Scientist: The target is a glycosyl hydrolase family 28 protein from Paenibacillaceae, or possibly one domain of it, and the binder is a 75-residue minibinder.

The target sequence is: MIDPPHYSIFIGQSEQIVIDNFKSFSTRGWSDGIDIMSSSEIRIRDVFMRNSDDCIAIYGSRWDFYGDTRNISVHDSILWADVAHPLMIGTHGDHERNGDVIESIVFANIYILNHHEPQENYWGALAINAGDRNKVCNVLYENIRVERIEQGQLIDVRVVYNKDYNPEPGTSIRDITFRDISYSGRANPSRIYGYDEERAVENVTFVNLRINGELMDAPRPELIDINHFAKNILFVTEKNTVV

The starting binder is: MPRKRRIIVDMEDPDGDIAIVDITDIEGSDGAPIFELEIDYKGEDLYLFIPADKTEEEIRKIVRSQLRSLDRVLQ

Here is the predicted structure of the unmutated complex.
Amino acid sequence: MIDPPHYSIFIGQSEQIVIDNFKSFSTRGWSDGIDIMSSSEIRIRDVFMRNSDDCIAIYGSRWDFYGDTRNISVHDSILWADVAHPLMIGTHGDHERNGDVIESIVFANIYILNHHEPQENYWGALAINAGDRNKVCNVLYENIRVERIEQGQLIDVRVVYNKDYNPEPGTSIRDITFRDISYSGRANPSRIYGYDEERAVENVTFVNLRINGELMDAPRPELIDINHFAKNILFVTEKNTVV
Amino acid sequence: MPRKRRIIVDMEDPDGDIAIVDITDIEGSDGAPIFELEIDYKGEDLYLFIPADKTEEEIRKIVRSQLRSLDRVLQ
Repeated sequence: MIDPPHYSIFIGQSEQIVIDNFKSFSTRGWSDGIDIMSSSEIRIRDVFMRNSDDCIAIYGSRWDFYGDTRNISVHDSILWADVAHPLMIGTHGDHERNGDVIESIVFANIYILNHHEPQENYWGALAINAGDRNKVCNVLYENIRVERIEQGQLIDVRVVYNKDYNPEPGTSIRDITFRDISYSGRANPSRIYGYDEERAVENVTFVNLRINGELMDAPRPELIDINHFAKNILFVTEKNTVV
Repeated sequence: MPRKRRIIVDMEDPDGDIAIVDITDIEGSDGAPIFELEIDYKGEDLYLFIPADKTEEEIRKIVRSQLRSLDRVLQ
């Protein structure tokens, strides 16, 4: 598909869906890729997308779709976000009650060609913005190469209260792993931020995170910034890692 | 000159595994106190960043929990 007017795939309250060998190329504004809401057991592979909004977005409840999202995998794909996020988790949920659980998500073997977002508080090539009382847990990002960030961040892991999108703040993020992630270039510093003492980020592990050719072994405010509501952040460099 | 402290964490597993942990007091970009834990565990070097309001016993519990979780991830 080349240059569709308003192309989007919406998956709501659905189970056991496979998207394989899907290709989309659009230069039109607000052209989303694949949005997933309140759904489970979804596998996406061999996707080539260029969009002017999120390529892959995973939410809890949104619009008339209600409930948790779990067991989602996206792998062996190439993503180009002209605007917004290549990979987004979080923003929307059941803010009027207890939010939703978004869990057991895998992103593997992905080449991200571009990320660009003008909105200062909505950055991230690899983004988790837990809002609307959402609880996000058990997410794996594995073997992801980012080519270019025009304006934005490599990684954004935050419990958020974004007045543009969220009636309520998120609840928590925990048990997130980034393994074999690489980027060389400019970016605003990545963020790992809890919202407050109770609404925290906990247990984020980086295994072989490579930025500008260097394996990261600590936060650095100019590259990866961590606030005091983000707890138990682990950096690992595996022995015998390929140079 | 910051002082490093060293503790040994018994993993309480059948194999008798231990972690050697060097603790350095640092400050986050928001001014909050942080413990940097440099961990030698099963021949791997790991760096764990936790809030600096933890007691030594709490540090031992956190290290055990994190290393058990890491073992499951890396298999």

Where do they meet?

Colleague: Near the target's C-terminal end. The binder's fourth strand pairs with the target's backbone along N232 to F235, its helix lies over the neighbouring strands, and a binder loop reaches P221, D225 and H228. All structures and outcomes here are computed, and none is measured. Each mutant is compared with the baseline, the best design so far.

Scientist: Does F49K, in the fourth strand, gain or lose affinity?

Colleague: It is predicted to lose a great deal. The binder's F49 rests against the target's A218, P219 and F235, while its backbone hydrogen-bonds to N232 and I233. With lysine, no reliable complex emerges. A flexible, charged side chain probably suits that nonpolar patch poorly.

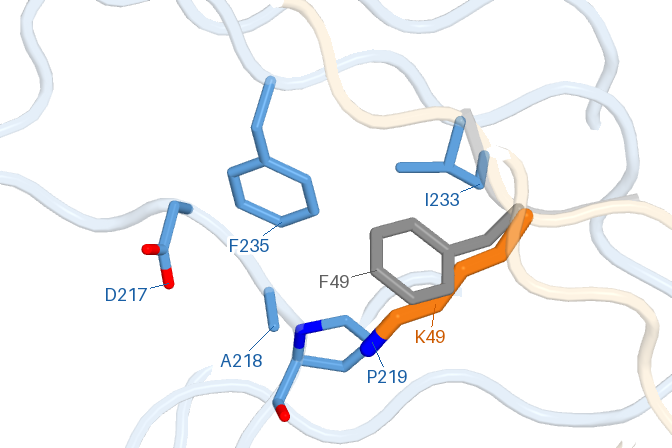
F49K overlaid on the baseline pose near the target's A218, P219 and F235, with the old side chain gray, the new one orange and target residues blue. Each close-up shows one of several predicted models, with close polar atoms joined by dashes; the discussion ignores those that don't recur across predictions.

Scientist: In which direction does Q66N, on the helix, push binding?

Colleague: Sharply downward in the prediction, with no dependable pose. The binder's Q66 only grazes the target's N203 and N232. Asparagine keeps the amide but is shorter, so reach may matter, though such light contacts hardly explain the size of the loss.

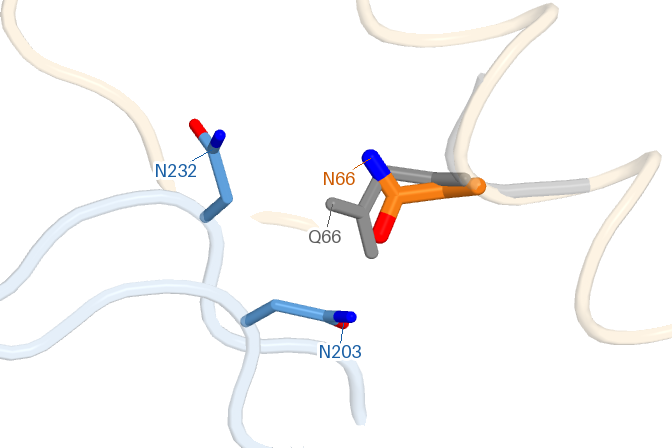
Q66N overlaid on the baseline pose beside the target's N203 and N232.

Scientist: Weaker or stronger with L48V?

Colleague: Much weaker, as modelled. The binder's L48 lies along the target's N232, I233 and L234, and the valine mutant finds no convincing placement. Valine generally suits strands, but it may be too short to cover this stretch.

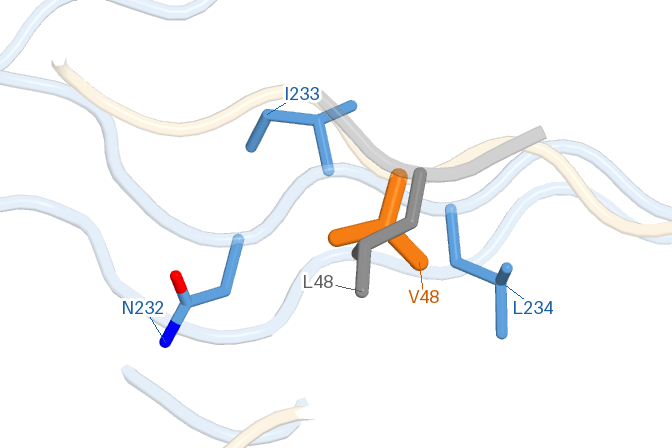
L48V overlaid on the baseline pose by the target's N232, I233 and L234.

Scientist: Were the binder to carry Q66E, how would it fare?

Colleague: Likely far worse, with its position on the target left uncertain. Glutamate matches glutamine's length but adds a negative charge and cannot donate a hydrogen bond, which may matter next to the target's N203 and N232.

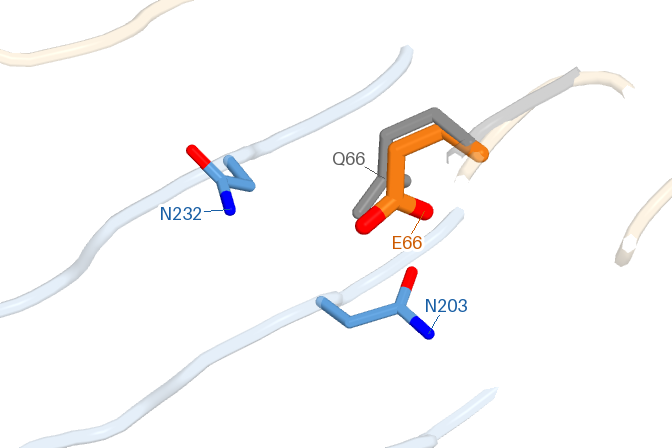
Q66E overlaid on the baseline pose next to the target's N203 and N232.

Scientist: Is the helix mutant I62N/Q66Y/V73S a gain or a loss?

Colleague: A large predicted loss, and no trustworthy pose. All three original residues touch the target lightly: I62 at N232, Q66 at N203 and N232, and V73 at T177 and R179. Two nonpolar side chains turn polar and a bulky ring arrives, so no single change can be blamed.

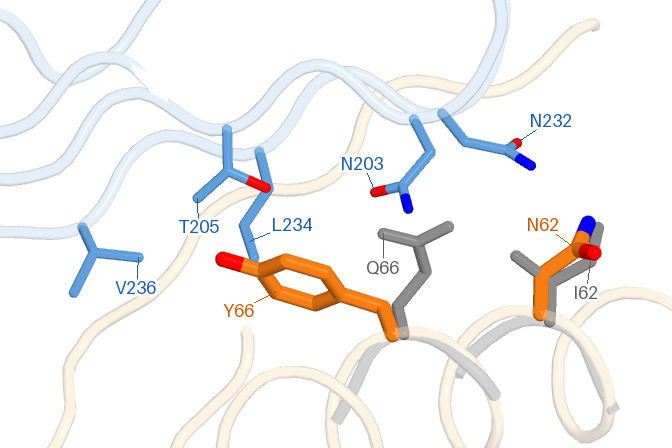
Q66Y and I62N overlaid on the baseline pose near the target's N203, N232 and L234.

Scientist: Which way does F49V move binding?

Colleague: Steeply down, by prediction, and the docking becomes unreliable. Valine is nonpolar but small. Taken with lysine, this suggests that the target's A218, P219 and F235 need a broad hydrophobic face like the phenyl ring.

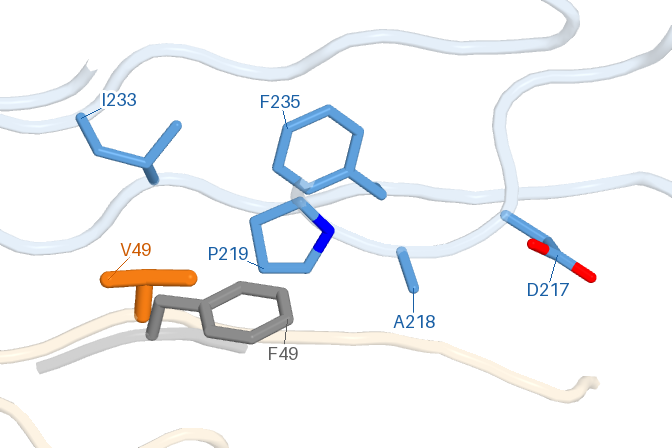
F49V beside the target's A218, P219 and F235.

Scientist: Is the binder weaker or stronger with L70T, on the helix?

Colleague: Far weaker in the computation. The binder's L70 leans on the target's V236, and with threonine no clear binding mode remains. Threonine is shorter, more polar and less comfortable in a helix, and any of these could contribute.

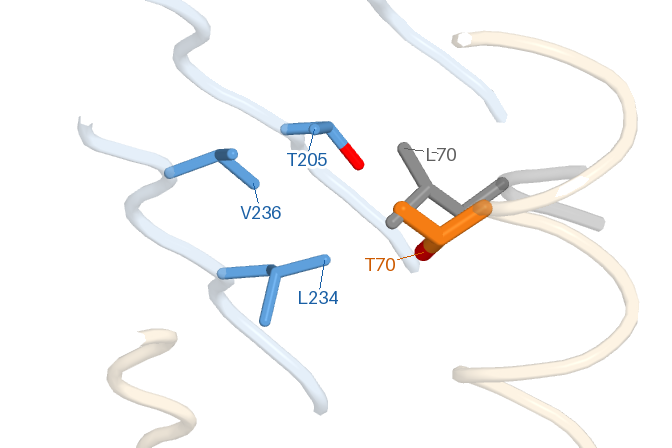
L70T near the target's T205, L234 and V236.

Scientist: How would a binder with L46Y/L48F/P51A compare with the baseline?

Colleague: Likely much worse, with no settled pose. In the binder's fourth strand, L46 covers the target's L234 and V236, L48 runs along N232 to L234, and P51 meets K231. The aromatic rings may crowd the interface, but the loss of proline could matter too.

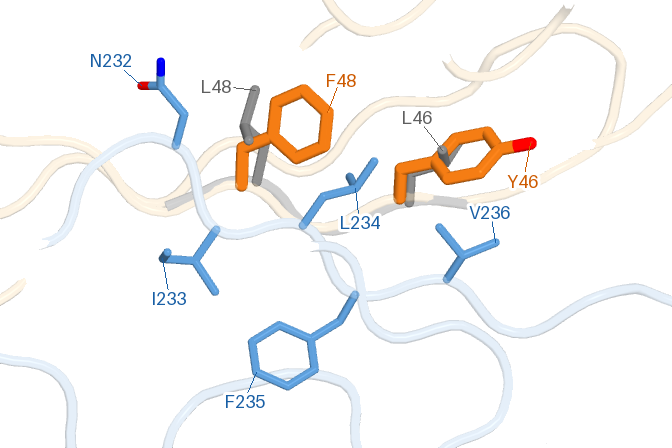
L48F and L46Y overlaid on the baseline pose along the target's N232 to V236.

Scientist: Does V73I, near the helix's end, lose or gain affinity?

Colleague: It gains, according to the prediction. The binder's V73 just brushes the target's T177 and R179. Isoleucine sits against T177 and T205, and its backbone hydrogen-bonds to R179. The extra carbon plausibly closes a gap beside the threonines. Elsewhere, the binder's L74 picks up E238, while L46 lets go of L234. V73I enters the baseline.

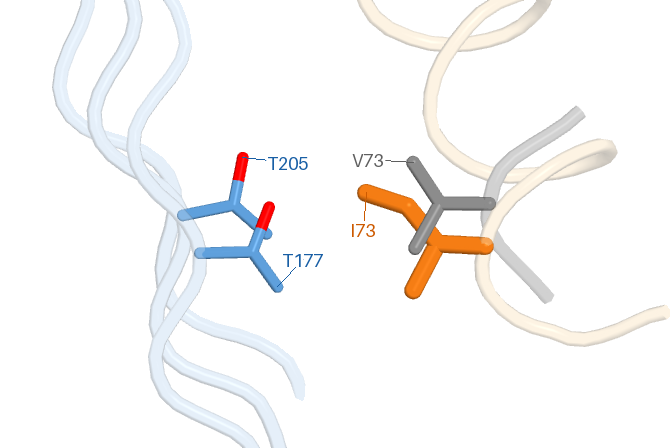
V73I with the target's T177 and T205.

Scientist: In which direction does L46E push binding?

Colleague: Strongly downward, as computed, leaving no credible pose. In this baseline the binder's L46 touches the target's V236. Glutamate would put a charge against that nonpolar side chain, probably shedding water without finding a partner.

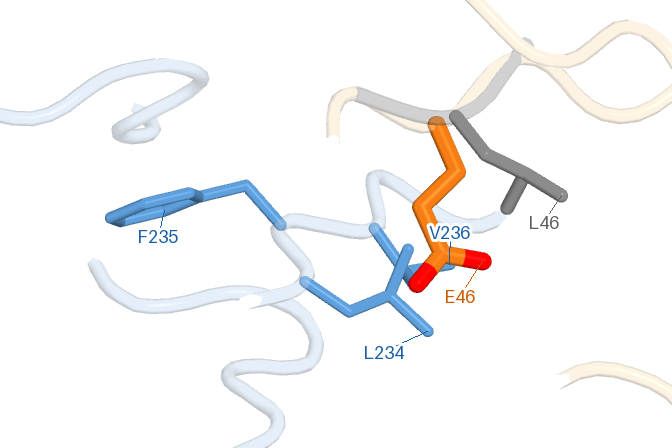
L46E overlaid on the baseline pose by the target's L234, F235 and V236.

Scientist: Weaker or stronger with Q66L?

Colleague: Predicted to be much weaker, with no well-defined complex. In the current baseline the binder's Q66 hydrogen-bonds to the target's N203, which leucine's side chain cannot do. Alongside asparagine and glutamate, this suggests the position needs both length and a hydrogen-bond donor.

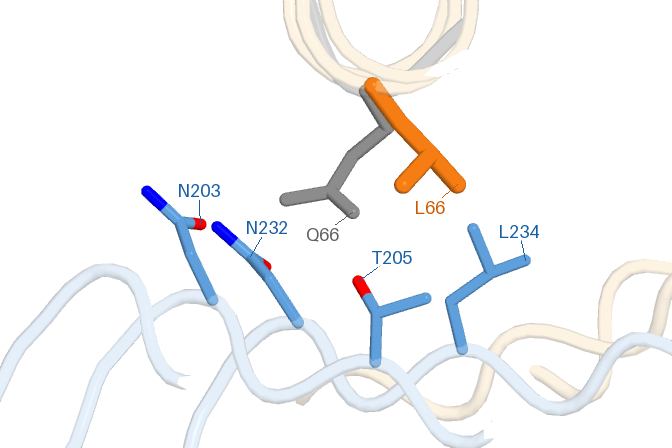
Q66L overlaid on the baseline pose near the target's N203, T205 and N232.

Scientist: Were the binder to carry G43E/I50N/L74Q, how would it do?

Colleague: Likely far worse, and it cannot be placed with confidence. The backbone of the binder's G43 hydrogen-bonds to the target's K239, I50 contacts N232, and L74 contacts V207 and E238. Replacing glycine could strain its loop, and the other changes remove nonpolar surface, but their effects cannot be separated.

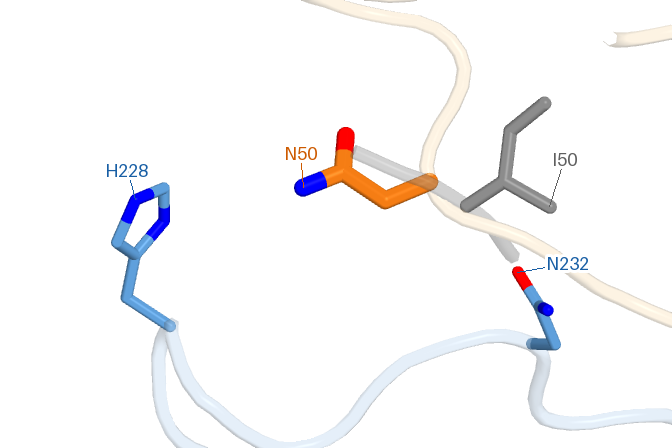
I50N overlaid on the baseline pose beside the target's H228 and N232.

Scientist: Does A19V/E44R/D45E gain or lose against the baseline?

Colleague: It gains predicted affinity. The binder's E44 lies against the target's K239 and hydrogen-bonds to its backbone. R44 instead rests on V236 and E238, forming a salt bridge with E238. D45 only skims T237, whereas the longer E45 makes a salt bridge with K239 and pairs its backbone with T237. The binder's L46 also regains L234, while L74 loses E238.

Position 19, in the second strand, has no lasting target contact either way. Matched charges and extended strand pairing are a plausible explanation, but no change is isolated. All three join V73I in the baseline.

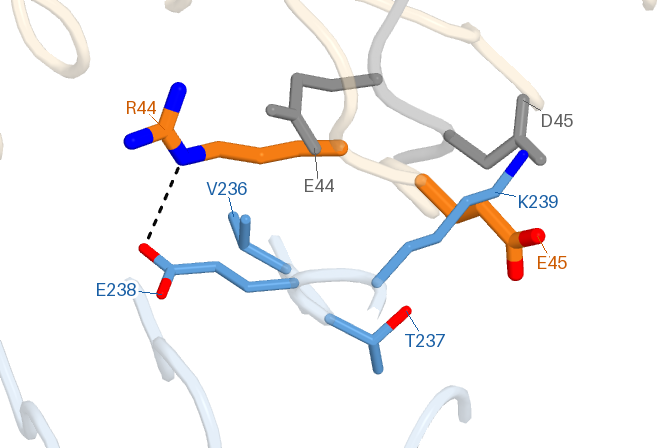
E44R and D45E with the target's V236, T237, E238 and K239.

Scientist: Which way does L46I shift binding?

Colleague: Downward, in the prediction. Isoleucine touches the target's L234 and V236 just as leucine does, so the local contacts don't explain it. On the binder's helix, I73 loses its backbone hydrogen bond to R179, and L74 contacts R179 instead. Branching close to the backbone may nudge the fit.

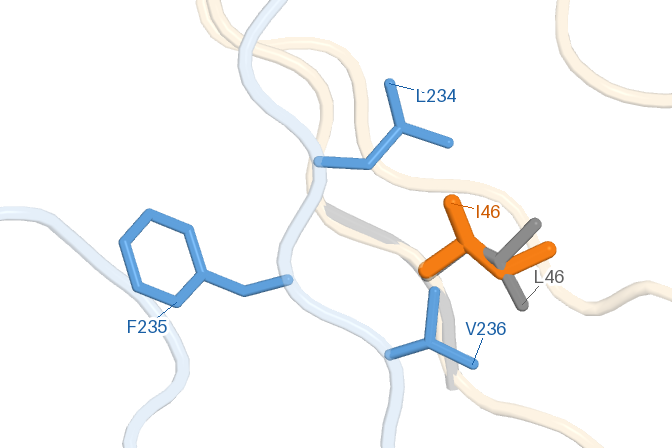
L46I against the target's L234, F235 and V236.

Scientist: And L46A: weaker or stronger?

Colleague: Neither; predicted binding is about the same, so the baseline stays. Alanine makes only faint contact with the target's L234, F235 and V236. Leucine's packing therefore seems dispensable here, and glutamate and isoleucine probably suffer from what they introduce, a charge or an awkward shape.

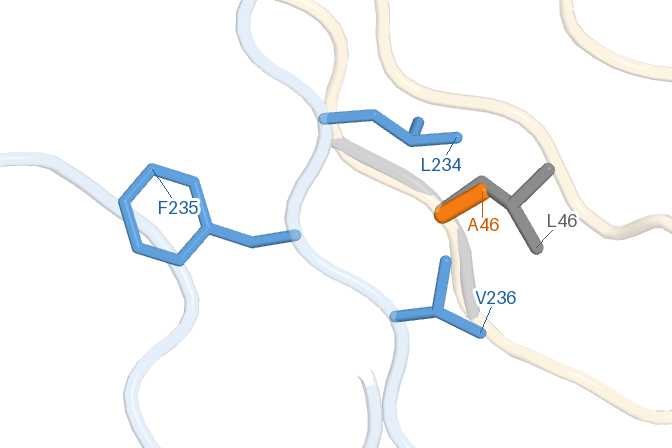
L46A by the target's L234, F235 and V236.

Scientist: How would the binder fare with Y47N, in the same strand?

Colleague: Likely on par, and the baseline keeps tyrosine. The binder's Y47 lies against the target's D217, while asparagine hydrogen-bonds to the backbone of D217. Both keep the backbone pairing with F235, so one side-chain contact seems to stand in for the other.

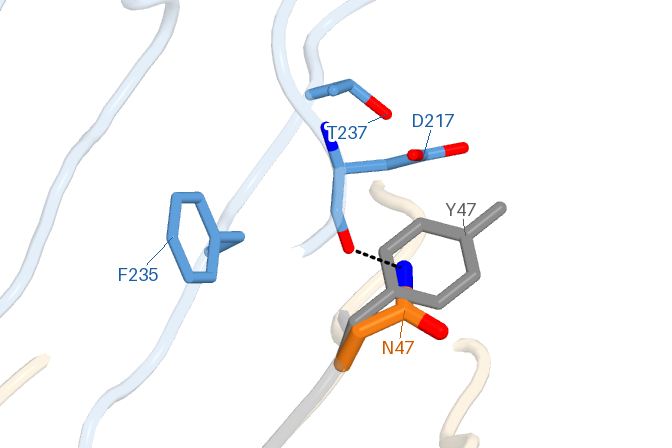
Y47N near the target's D217, F235 and T237.

Scientist: Does Y47N/E57D/Q66R lose or gain affinity?

Colleague: No real gain or loss is predicted, so it is not adopted. N47 behaves as before, and position 57 on the helix makes no regular target contact with either residue. Where Q66 hydrogen-bonds to the target's N203, R66 lies across N203 and L234 and hydrogen-bonds to T205 and the backbone of N232. Arginine fits the idea of a long donor, although it appears only in this combination, and its added contacts bring no net benefit.

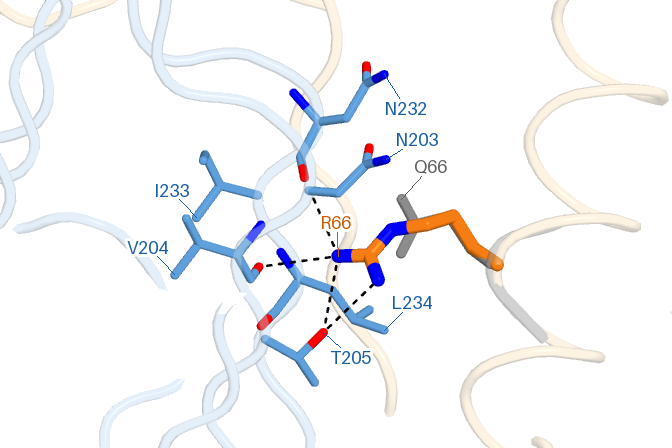
Q66R among the target's N203, T205, N232 and L234.

Scientist: In which direction does L46A/Y47N/E57D push binding?

Colleague: It stays about level in the prediction, and the baseline is unchanged. A46 again touches the target only lightly, N47 keeps its bonds to D217 and F235, and D57 has no steady contact. The binder's E45 no longer rests against K239 and comes near the like-charged D217, apparently at little overall cost.

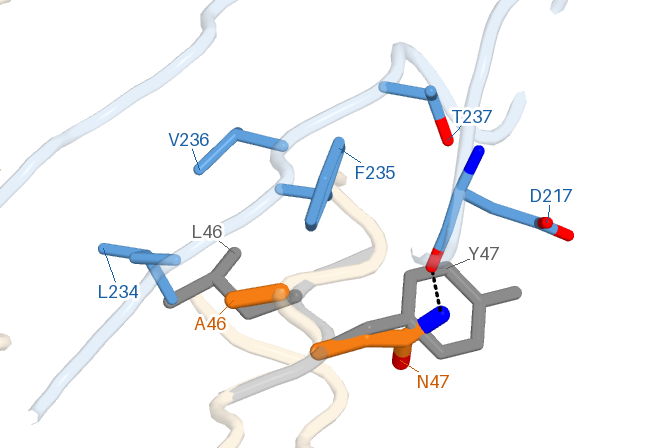
Y47N and L46A with the target's D217, L234, F235 and V236.

Scientist: Which design comes out best overall?

Colleague: The one carrying A19V/E44R/D45E/V73I. It is predicted to bind better than the starting design, with a confidently modelled interface.

Its sequence is: MPRKRRIIVDMEDPDGDIVIVDITDIEGSDGAPIFELEIDYKGRELYLFIPADKTEEEIRKIVRSQLRSLDRILQ

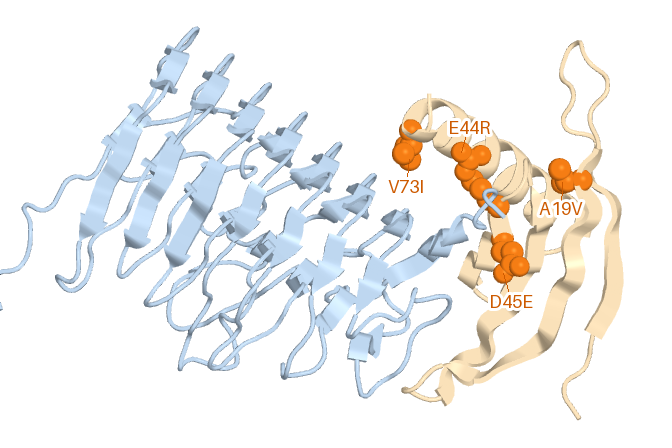
The whole final complex, with the target pale blue, the binder pale orange and the side chains that differ from the start as orange spheres.

Scientist: So what does this target want from a binder?

Colleague: The predictions favor a strand that pairs with the target's backbone from N232 to T237, supported by well-fitted nonpolar side chains. On the binder, that means phenylalanine at 49 against A218, P219 and F235, leucine at 48 along N232 and L234, and leucine at 70 on V236. Isoleucine is preferred to valine at 73, beside T177 and T205.

Among polar residues, they favor a long hydrogen-bond donor at 66, near N203. Arginine at 44 and glutamate at 45, facing E238 and K239, are favored as part of a group with V19. The binder's S29 and D30 hydrogen-bond to D225 and H228, and D40 forms a salt bridge with K239 in the final design, but no mutant probes them.

There is latitude at 46, which accepts alanine, and at 47, which accepts asparagine. The predictions argue against shrinking 48, 49 or 70, putting lysine at 49, placing glutamate or isoleucine at 46, and using a short, acidic or nonpolar side chain at 66.